# Interface swaps in an antibody Fv designed against a Mycobacteriales plasmid activator

The target was the plasmid replication, integration and excision activator from Mycobacteriales: MVTGAMLAEAATVADGKLYVLGGVLTDFWQPPGGYLIETLLIVLIQAEEGDLHNPQFVEVSITTPDGKSGSSRLPVPEVATAGTRAGFFFHKIGFEAKVPGQYVIVVESVSLPIEVHAPQFG

The starting binder was an antibody Fv: VH: QVQLVQSGAEVKKPGASVKLSCKASGFTSDLGIYSWVRQAPGQGLEWMGEIDTFRGETNYAQKFQGRVTITADTSTSTAYMELSSLRSEDTAVYYCARMDFSIIDFDKPHTNRAFDSWGQGTLVTVSS VL: DIQMTQSPSSLSASVGDKVTITCHASQGIKNYLAWYQQKPGKAPKPLIYAASNLQSGVPSRFSGGGSGADYTLTISSLQPEDFATYYCQQFYNYVWTFGQGTKVEIK

Predicted starting complex, target first:
């Protein structure tokens, strides 16, 4: 079960612990010459002990300011559900942010509203 | 141009190993899942396994577990598949295929629900 | 593993005919299904993703349908260039299994 999610600049794992740099991100800018925004998504998972079917995938969807939606599934590494109670994983995600405004990233039951700003060129 | 370019045909004897390569070019992101799919003469398509190039994690079909190794070198945008202990029934065309799964495109609402790119195929012949 | 069964294994049809190919999954796959076209000596070409969405550049005579465990590929007016073998594939759970293929021959 997904219990949390955040966007960050970087993450690493040392001694079974998650280390996060440059989180929590909530604001992004359209890049010069394009629309592709890439960011790191960190997902927290509570696996239940026993014979429960731990998820192989986590669904991520995004809703645009003009009402479009898109989705993908992120594979869940086995280590993220192999622990006794709490796990995590992270993956880079991207999206084509053609319209500035509020985007909502939904990771199963967790909503991450973000703001995409038009570029500042002068 | 996006494309996947595979290494050339191979002829092997039973018991040998083969290592095939698949070089990616033209993609806007190096994030993806690279799969290997084979097709024996006159037969259907058979998925062998994959690698997630962001995490370096692999998944293999049980039939190939222990004989197949899939790797990637992100610095050269190249995926590899090695199949060991070759038998005559491993004679097939081997394809690499790529699935975008981390880039959400609002004009294509269900990313990662097909192999969008395929290599040209590599014939591996195993004969005594 | 999720088994994928295509029907028919082969068919012959005339240019202009409507052709329907079915794909049955051994469990529900929630529209995580793709269709491919393969011509002799060539790599498979994606036609349909997510059960019903046309890949870019695929002619509108191709369509996908179905839900749950049962899916169809339809060619509304068969053309000479549609002579090929067609495969379904599921992307619901590992392993990513293919149907056994359907060979379409044009008379």
């Amino acid at each position: 079960m997904v219990t949390g999610a955040m966007l960050a600049e970087a993450a690493t794992v040392a001694d079974g612990k998650l280390y996060v740099l440059g989180g929590v991100l909530t604001d992004f800018w359209q890049p010069p010459g394009g629309y592709l925004i890439e960011t790191l998504l960190i997902v927290l998972i509570q696996a239940e002990e026993g014979d429960l079917h731990n998820p192989q995938f986590v669904e991520v969807s995004i809703t645009t300011p003009d009402g479009k939606s898109g989705s993908s599934r992120l594979p869940v590494p086995e280590v993220a559900t192999a622990g006794t109670r709490a796990g995590f994983f992270f993956h880079k995600i991207g999206f084509e942010a053609k319209v500035p405004g509020q985007y909502v990233i939904v990771v199963e039951s967790v909503s991450l509203p973000i703001e995409v700003h038009a570029p500042q060129f002068g | 141009q996006v494309q996947l370019v595979q290494s050339g045909a191979e002829v092997k004897k039973p018991g040998a190993s083969v290592k095939l390569s698949c070089k990616a070019s033209g993609f806007t992101s190096d994030l993806g899942i690279y799969s290997w799919v084979r097709q024996a003469p006159g037969q259907g398509l058979e998925w062998m396994g994959e690698i997630d190039t962001f995490r370096g994690e692999t998944n293999y079909a049980q039939k190939f577990q222990g004989r197949v190794t899939i790797t990637a070198d992100t610095s050269t945008s190249t995926a590899y598949m090695e199949l060991s202990s070759l038998r005559s029934e491993d004679t097939a065309v081997y394809y690499c295929a790529r699935m975008d799964f981390s880039i959400i495109d609002f004009d294509k609402p269900h990313t990662n629900r097909a192999f969008d790119s395929w290599g040209q195929g590599t014939l591996v012949t195993v004969s005594s | 593993d999720i088994q994928m069964t295509q029907s028919p294994s082969s068919l012959s049809a005339s240019v202009g005919d409507k052709v329907t190919i079915t794909c049955h999954a051994s469990q529900g796959i929630k529209n995580y299904l793709a269709w491919y076209q393969q011509k002799p000596g060539k790599a498979p070409k994606p036609l349909i993703y997510a059960a019903s969405n046309l890949q870019s550049g695929v002619p509108s005579r191709f369509s996908g349908g179905g839900s749950g465990a049962d899916y169809t590929l339809t060619i509304s007016s068969l053309q000479p260039e549609d002579f090929a073998t067609y495969y379904c594939q599921q992307f619901y759970n590992y392993v990513w299994t293919f149907g056994q293929g359907t060979k379409v021959e044009i008379k």

The site lay mostly on the target's strands. The heavy-chain (HC) CDR-H3 paired its backbone with Ser71, Gly94 and Glu96, CDR-H2 covered the area around His91, and the light chain (LC) met Phe57 and Arg73. Binder residues carry HC or LC throughout, unprefixed residues are the target's, and numbering is sequential along each chain. All structures and binding changes came from computational prediction rather than measurement.

## HC phenylalanine 101 to threonine and LC asparagine 93 to glycine

HC Phe101 lay against Leu74, Pro75 and His91, while LC Asn93 grazed Gln56 and Phe57. The mutant was computed to be unfavorable. HC Thr101 kept a backbone hydrogen bond to Ser72 but packed only against Pro75, and LC Gly93 made no lasting contact. Lost aromatic coverage was a plausible cause.

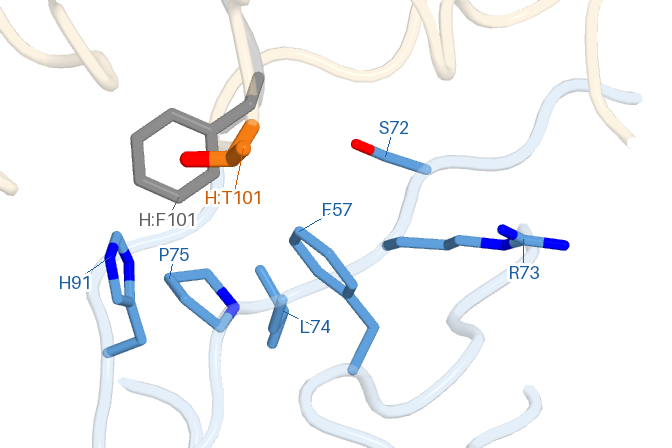
HC phenylalanine 101 to threonine near Leu74, Pro75 and His91, with the old side chain gray, the new one orange and target residues blue. These views use one predicted model apiece and draw its polar contacts as dashes; a bond that most other predictions lack is treated as absent in the text.

## HC isoleucine 104 to serine and HC asparagine 112 to tyrosine

HC Ile104 rested on Ile62 and Gly70 to Ser72, pairing its backbone with Gly94 and Glu96. HC Asn112 hydrogen-bonded to Ser72. Together these swaps were computed to be strongly unfavorable, and the binder could not be placed reliably. Serine may have removed a hydrophobic anchor, or tyrosine may have crowded the loop.

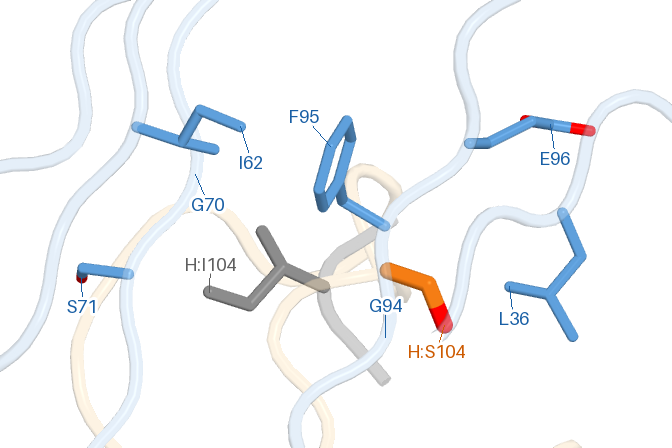
HC isoleucine 104 to serine, with Ile62, Gly70, Gly94 and Glu96.

## HC serine 102 to glycine and HC aspartate 107 to proline

HC Ser102 shared a backbone hydrogen bond with Gly94, and HC Asp107 formed salt bridges with Lys68 and Lys98. The computed effect was unfavorable. The binder adopted a different pose, with HC Gly102 brushing Gly70 and Ser71 and HC Pro107 disengaged. Glycine loosens a backbone and proline constrains it, so either could have disturbed the strand pairing.

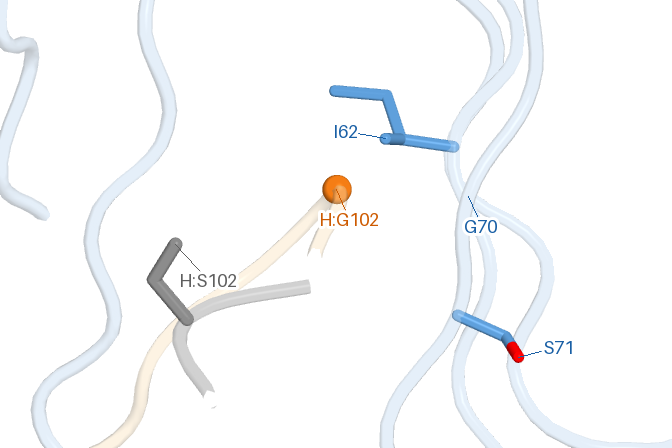
HC serine 102 to glycine near Ile62, Gly70 and Ser71, with the old binder laid onto the new pose.

## HC phenylalanine 54 to methionine and HC proline 109 to threonine

HC Phe54 sat among Leu40, Phe90, His91 and Lys92, and HC Pro109 paired with the Ser71 backbone. This mutant was computed to be highly unfavorable. No dependable pose emerged, so contacts could not explain the result, although both swaps traded a rigid ring for a more flexible residue.

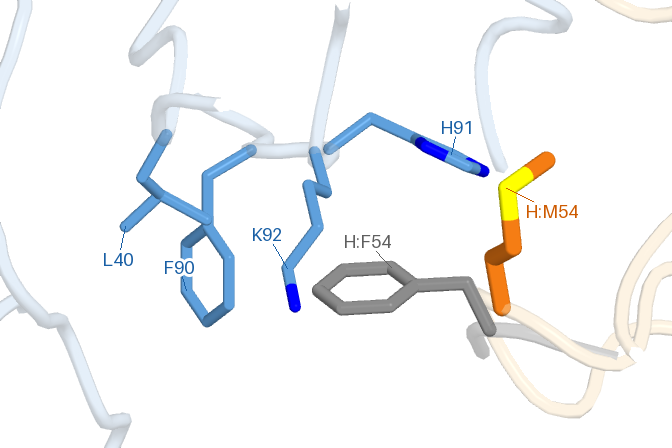
HC phenylalanine 54 to methionine near Leu40, Phe90, His91 and Lys92, with the mutant laid onto the earlier pose.

## LC tyrosine 94 to leucine and LC tryptophan 96 to isoleucine

Both aromatic residues of this CDR-L3 pair leaned on Phe57. Replacing them was computed to be about neutral, and the parent sequence stood. LC Ile96 lost contact, but LC Leu94 packed against Gln56 and Phe57 and bonded to Gln56 through its backbone, perhaps offsetting the loss.

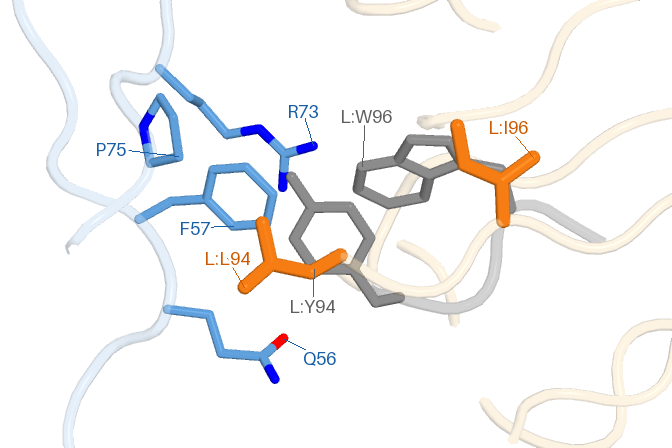
LC tyrosine 94 to leucine and LC tryptophan 96 to isoleucine, with Gln56 and Phe57.

## HC phenylalanine 54 to threonine and HC threonine 111 to phenylalanine

HC Phe54 spanned Leu40 and Phe90 to Lys92, whereas HC Thr111 only skimmed Ser71 and Ser72. The pair was computed to be strongly unfavorable. HC Thr54 reached only His91, and neighboring HC Arg55 lost its packing with Pro75 and His91. HC Phe111 settled onto both serines, but a ring on that polar surface apparently could not replace one on the more hydrophobic patch.

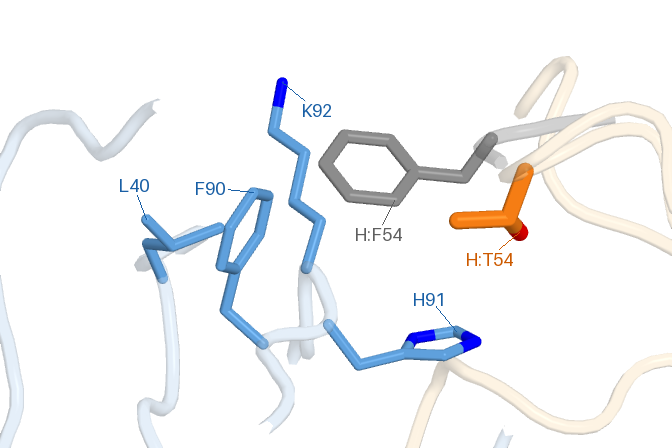
HC phenylalanine 54 to threonine, with Leu40, Phe90, His91 and Lys92.

## HC phenylalanine 101 to aspartate and HC proline 109 to leucine

HC Phe101 covered Leu74, Pro75 and His91, and HC Pro109 bonded to the Ser71 backbone. A large unfavorable change was computed. HC Asp101 retained only its backbone bond to Ser72, and HC Leu109 had no stable partner. As with threonine, HC position 101 lost packing, and a charge beside nonpolar residues may have added to the cost.

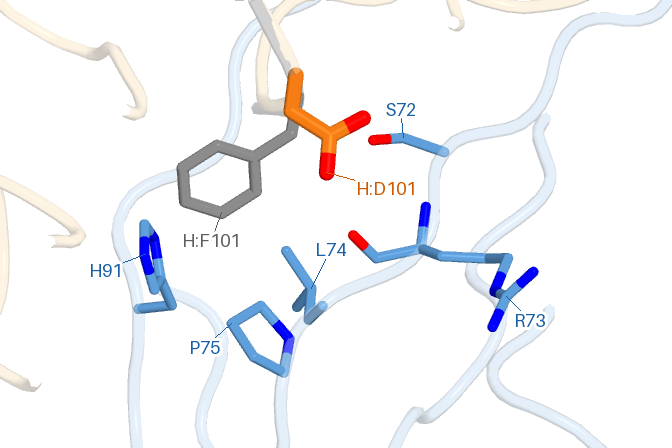
HC phenylalanine 101 to aspartate, with Ser72, Leu74, Pro75 and His91.

## HC isoleucine 103 to threonine and HC asparagine 112 to aspartate

HC Ile103 touched Leu36 and Gly94, and HC Asn112 bonded to Ser72. The mutant was computed to be essentially neutral and was not kept. HC Thr103 held only Gly94, and HC Asp112 lost the bond, suggesting that neither missing contact was critical.

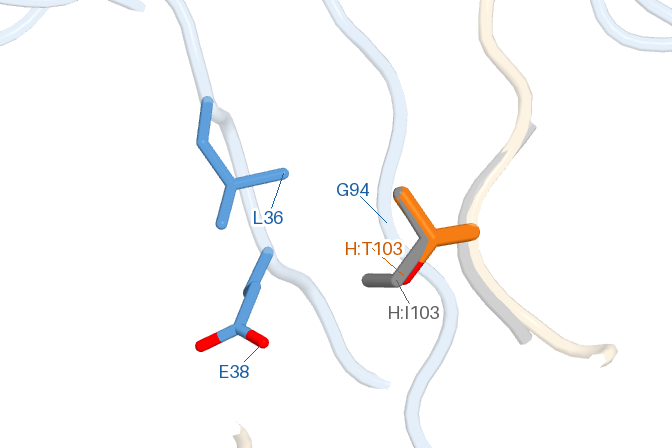
HC isoleucine 103 to threonine, with Leu36, Glu38 and Gly94.

## HC arginine 55 to asparagine and HC glutamate 57 to tyrosine

In CDR-H2, HC Arg55 bonded to the Pro75 backbone and lay along Pro75, Pro77 and His91, while HC Glu57 hardly reached Pro77. The swaps were computed to be favorable, and both entered the parent sequence. HC Asn55 only grazed Pro77 and His91, but HC Tyr57 packed against Pro77 and the helical Val79. A ring probably suited that nonpolar surface better than a carboxylate, although neither swap was tested alone.

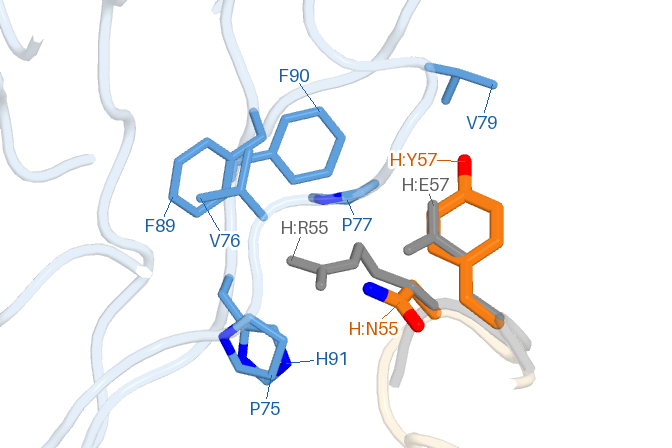
HC arginine 55 to asparagine and HC glutamate 57 to tyrosine, with Pro75, Pro77, Val79 and His91.

## HC aspartate 107 to glutamine and HC threonine 111 to histidine

In the new parent sequence, HC Asp107 lightly touched Lys68 and Lys98, and HC Thr111 bonded to the Ser71 backbone. Little change was computed, and neither swap was retained. HC Gln107 brushed Lys98, while HC His111 bonded to Ser71 backbone to backbone. The charge at HC position 107 thus seemed dispensable here.

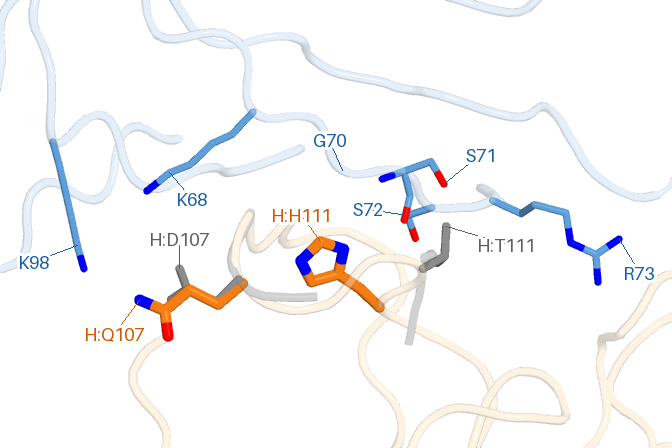
HC aspartate 107 to glutamine and HC threonine 111 to histidine, with Lys68, Ser71 and Lys98.

## HC tyrosine 57 to phenylalanine and HC arginine 113 to histidine

HC Tyr57 covered Pro77 and Val79, and HC Arg113 sat near the like-charged Arg73. Computed to be about neutral, this mutant left the parent sequence unchanged. HC Phe57 preserved the packing, suggesting that the ring mattered more than the hydroxyl. HC His113 had no persistent contact, and removing the charge pairing brought no evident gain.

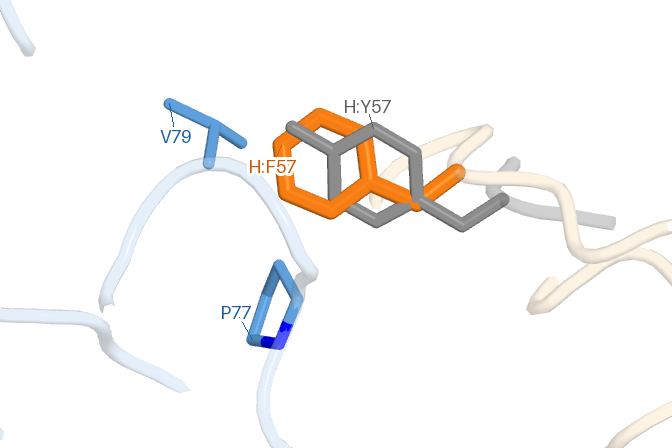
HC tyrosine 57 to phenylalanine, with Pro77 and Val79.

## HC asparagine 55 to tyrosine and HC isoleucine 103 to tyrosine

HC Asn55 skimmed Pro77 and His91, and HC Ile103 met Leu36 and Gly94. The combination was computed to be unfavorable. HC Tyr55 packed against Pro77, Phe90 and His91 and bonded to the Phe90 backbone, while HC Tyr103 added Phe95 and Glu96. However, HC Asp52 lost His91 and HC Phe54 lost Leu40, so the added bulk may have displaced more valuable contacts.

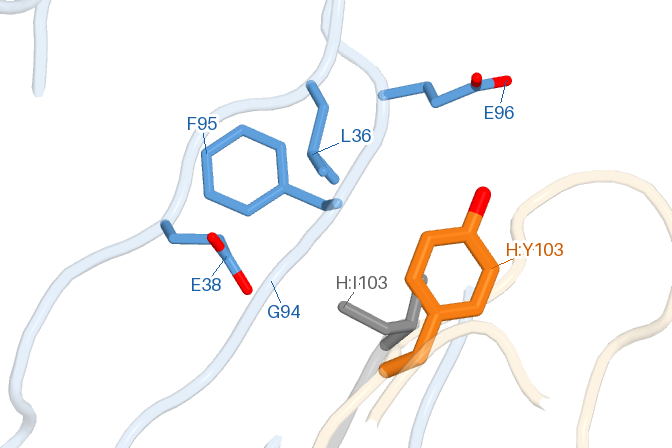
HC isoleucine 103 to tyrosine, with Leu36, Gly94, Phe95 and Glu96.

## HC threonine 28 to phenylalanine and LC tryptophan 96 to valine

HC Thr28, in CDR-H1, scarcely reached Leu36, and LC Trp96 rested on Phe57. The computed result was roughly neutral, and the parent sequence stayed. HC Phe28 gained packing with Leu36 as LC Val96 left Phe57, and LC Tyr94 found backbone partners in Gln56 and Val76. Gains and losses may have balanced.

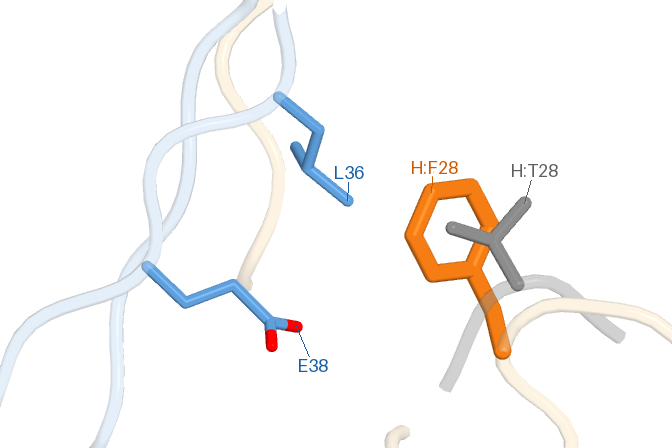
HC threonine 28 to phenylalanine near Leu36 and Glu38, with the old binder laid onto the new pose.

## HC asparagine 55 to tyrosine and HC isoleucine 103 to valine

HC Asn55 lay at the fringe of Pro77 and His91, and HC Ile103 against Leu36 and Gly94. These swaps were computed to be strongly unfavorable. HC Tyr55 met Pro77 and the Phe90 backbone, and HC Val103 kept only Gly94. Again HC Asp52 lost His91 and HC Phe54 lost Leu40, pointing to the shared tyrosine as the likely disturbance.

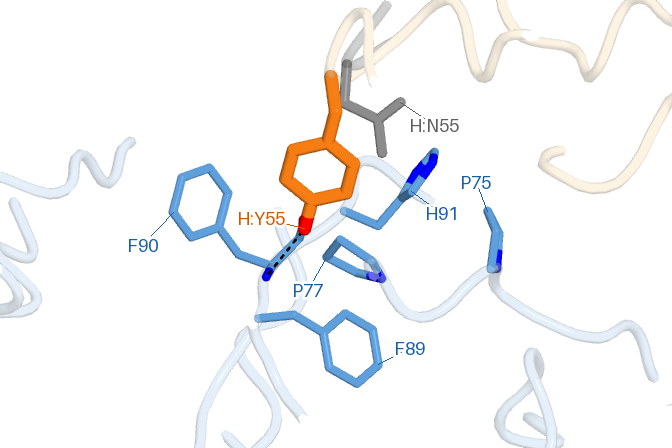
HC asparagine 55 to tyrosine, with Pro77, Phe90 and His91.

## HC aspartate 52 to glutamate and LC valine 95 to proline

HC Asp52 touched and hydrogen-bonded to His91, whereas LC Val95 had no regular target contact. The mutant was computed to be favorable and became the parent sequence. HC Glu52 kept the bond, and HC Asn55 gained bonds to His91 and the Phe90 backbone. HC Phe101 moved from Ser72, Leu74 and Pro75 to Glu38, Lys92 and Ile93. The longer acid may have let CDR-H2 resettle, or LC Pro95, itself off the target, may have shaped CDR-L3.

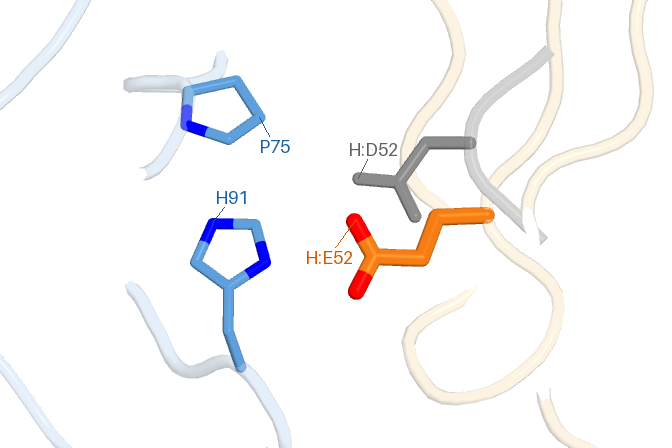
HC aspartate 52 to glutamate, with Pro75 and His91.

## The resulting design and the target's preferences

The best design carried HC Glu52, HC Asn55, HC Tyr57 and LC Pro95, and was computed to be far more favorable than the start: VH: QVQLVQSGAEVKKPGASVKLSCKASGFTSDLGIYSWVRQAPGQGLEWMGEIETFNGYTNYAQKFQGRVTITADTSTSTAYMELSSLRSEDTAVYYCARMDFSIIDFDKPHTNRAFDSWGQGTLVTVSS VL: DIQMTQSPSSLSASVGDKVTITCHASQGIKNYLAWYQQKPGKAPKPLIYAASNLQSGVPSRFSGGGSGADYTLTISSLQPEDFATYYCQQFYNYPWTFGQGTKVEIK

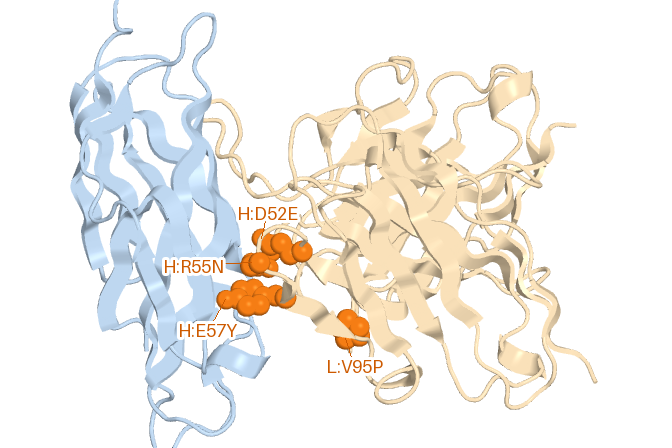
The whole final complex, with the target pale blue, the binder pale orange and side chains that differ from the start as orange spheres.

The predictions favored a CDR-H3 that paired its backbone with Gly94 and Glu96 and presented large hydrophobic side chains: HC Phe101, HC Ile104 and the broadly packed, though never varied, HC Phe106. In CDR-H2 they favored HC Phe54 over Leu40 and Phe90, an aromatic ring at HC position 57 beside Pro77, and the hydrogen-bonding HC Glu52 and HC Asn55 around His91. The LC held Arg73 and Phe57, with some latitude at LC positions 94 and 96.

Because swaps came in pairs, these assignments remained inferences. Within that limit, the predictions argued against replacing the ring at HC position 54, small polar residues at HC positions 101 and 104, tyrosine at HC position 55, and HC Gly102 combined with HC Pro107.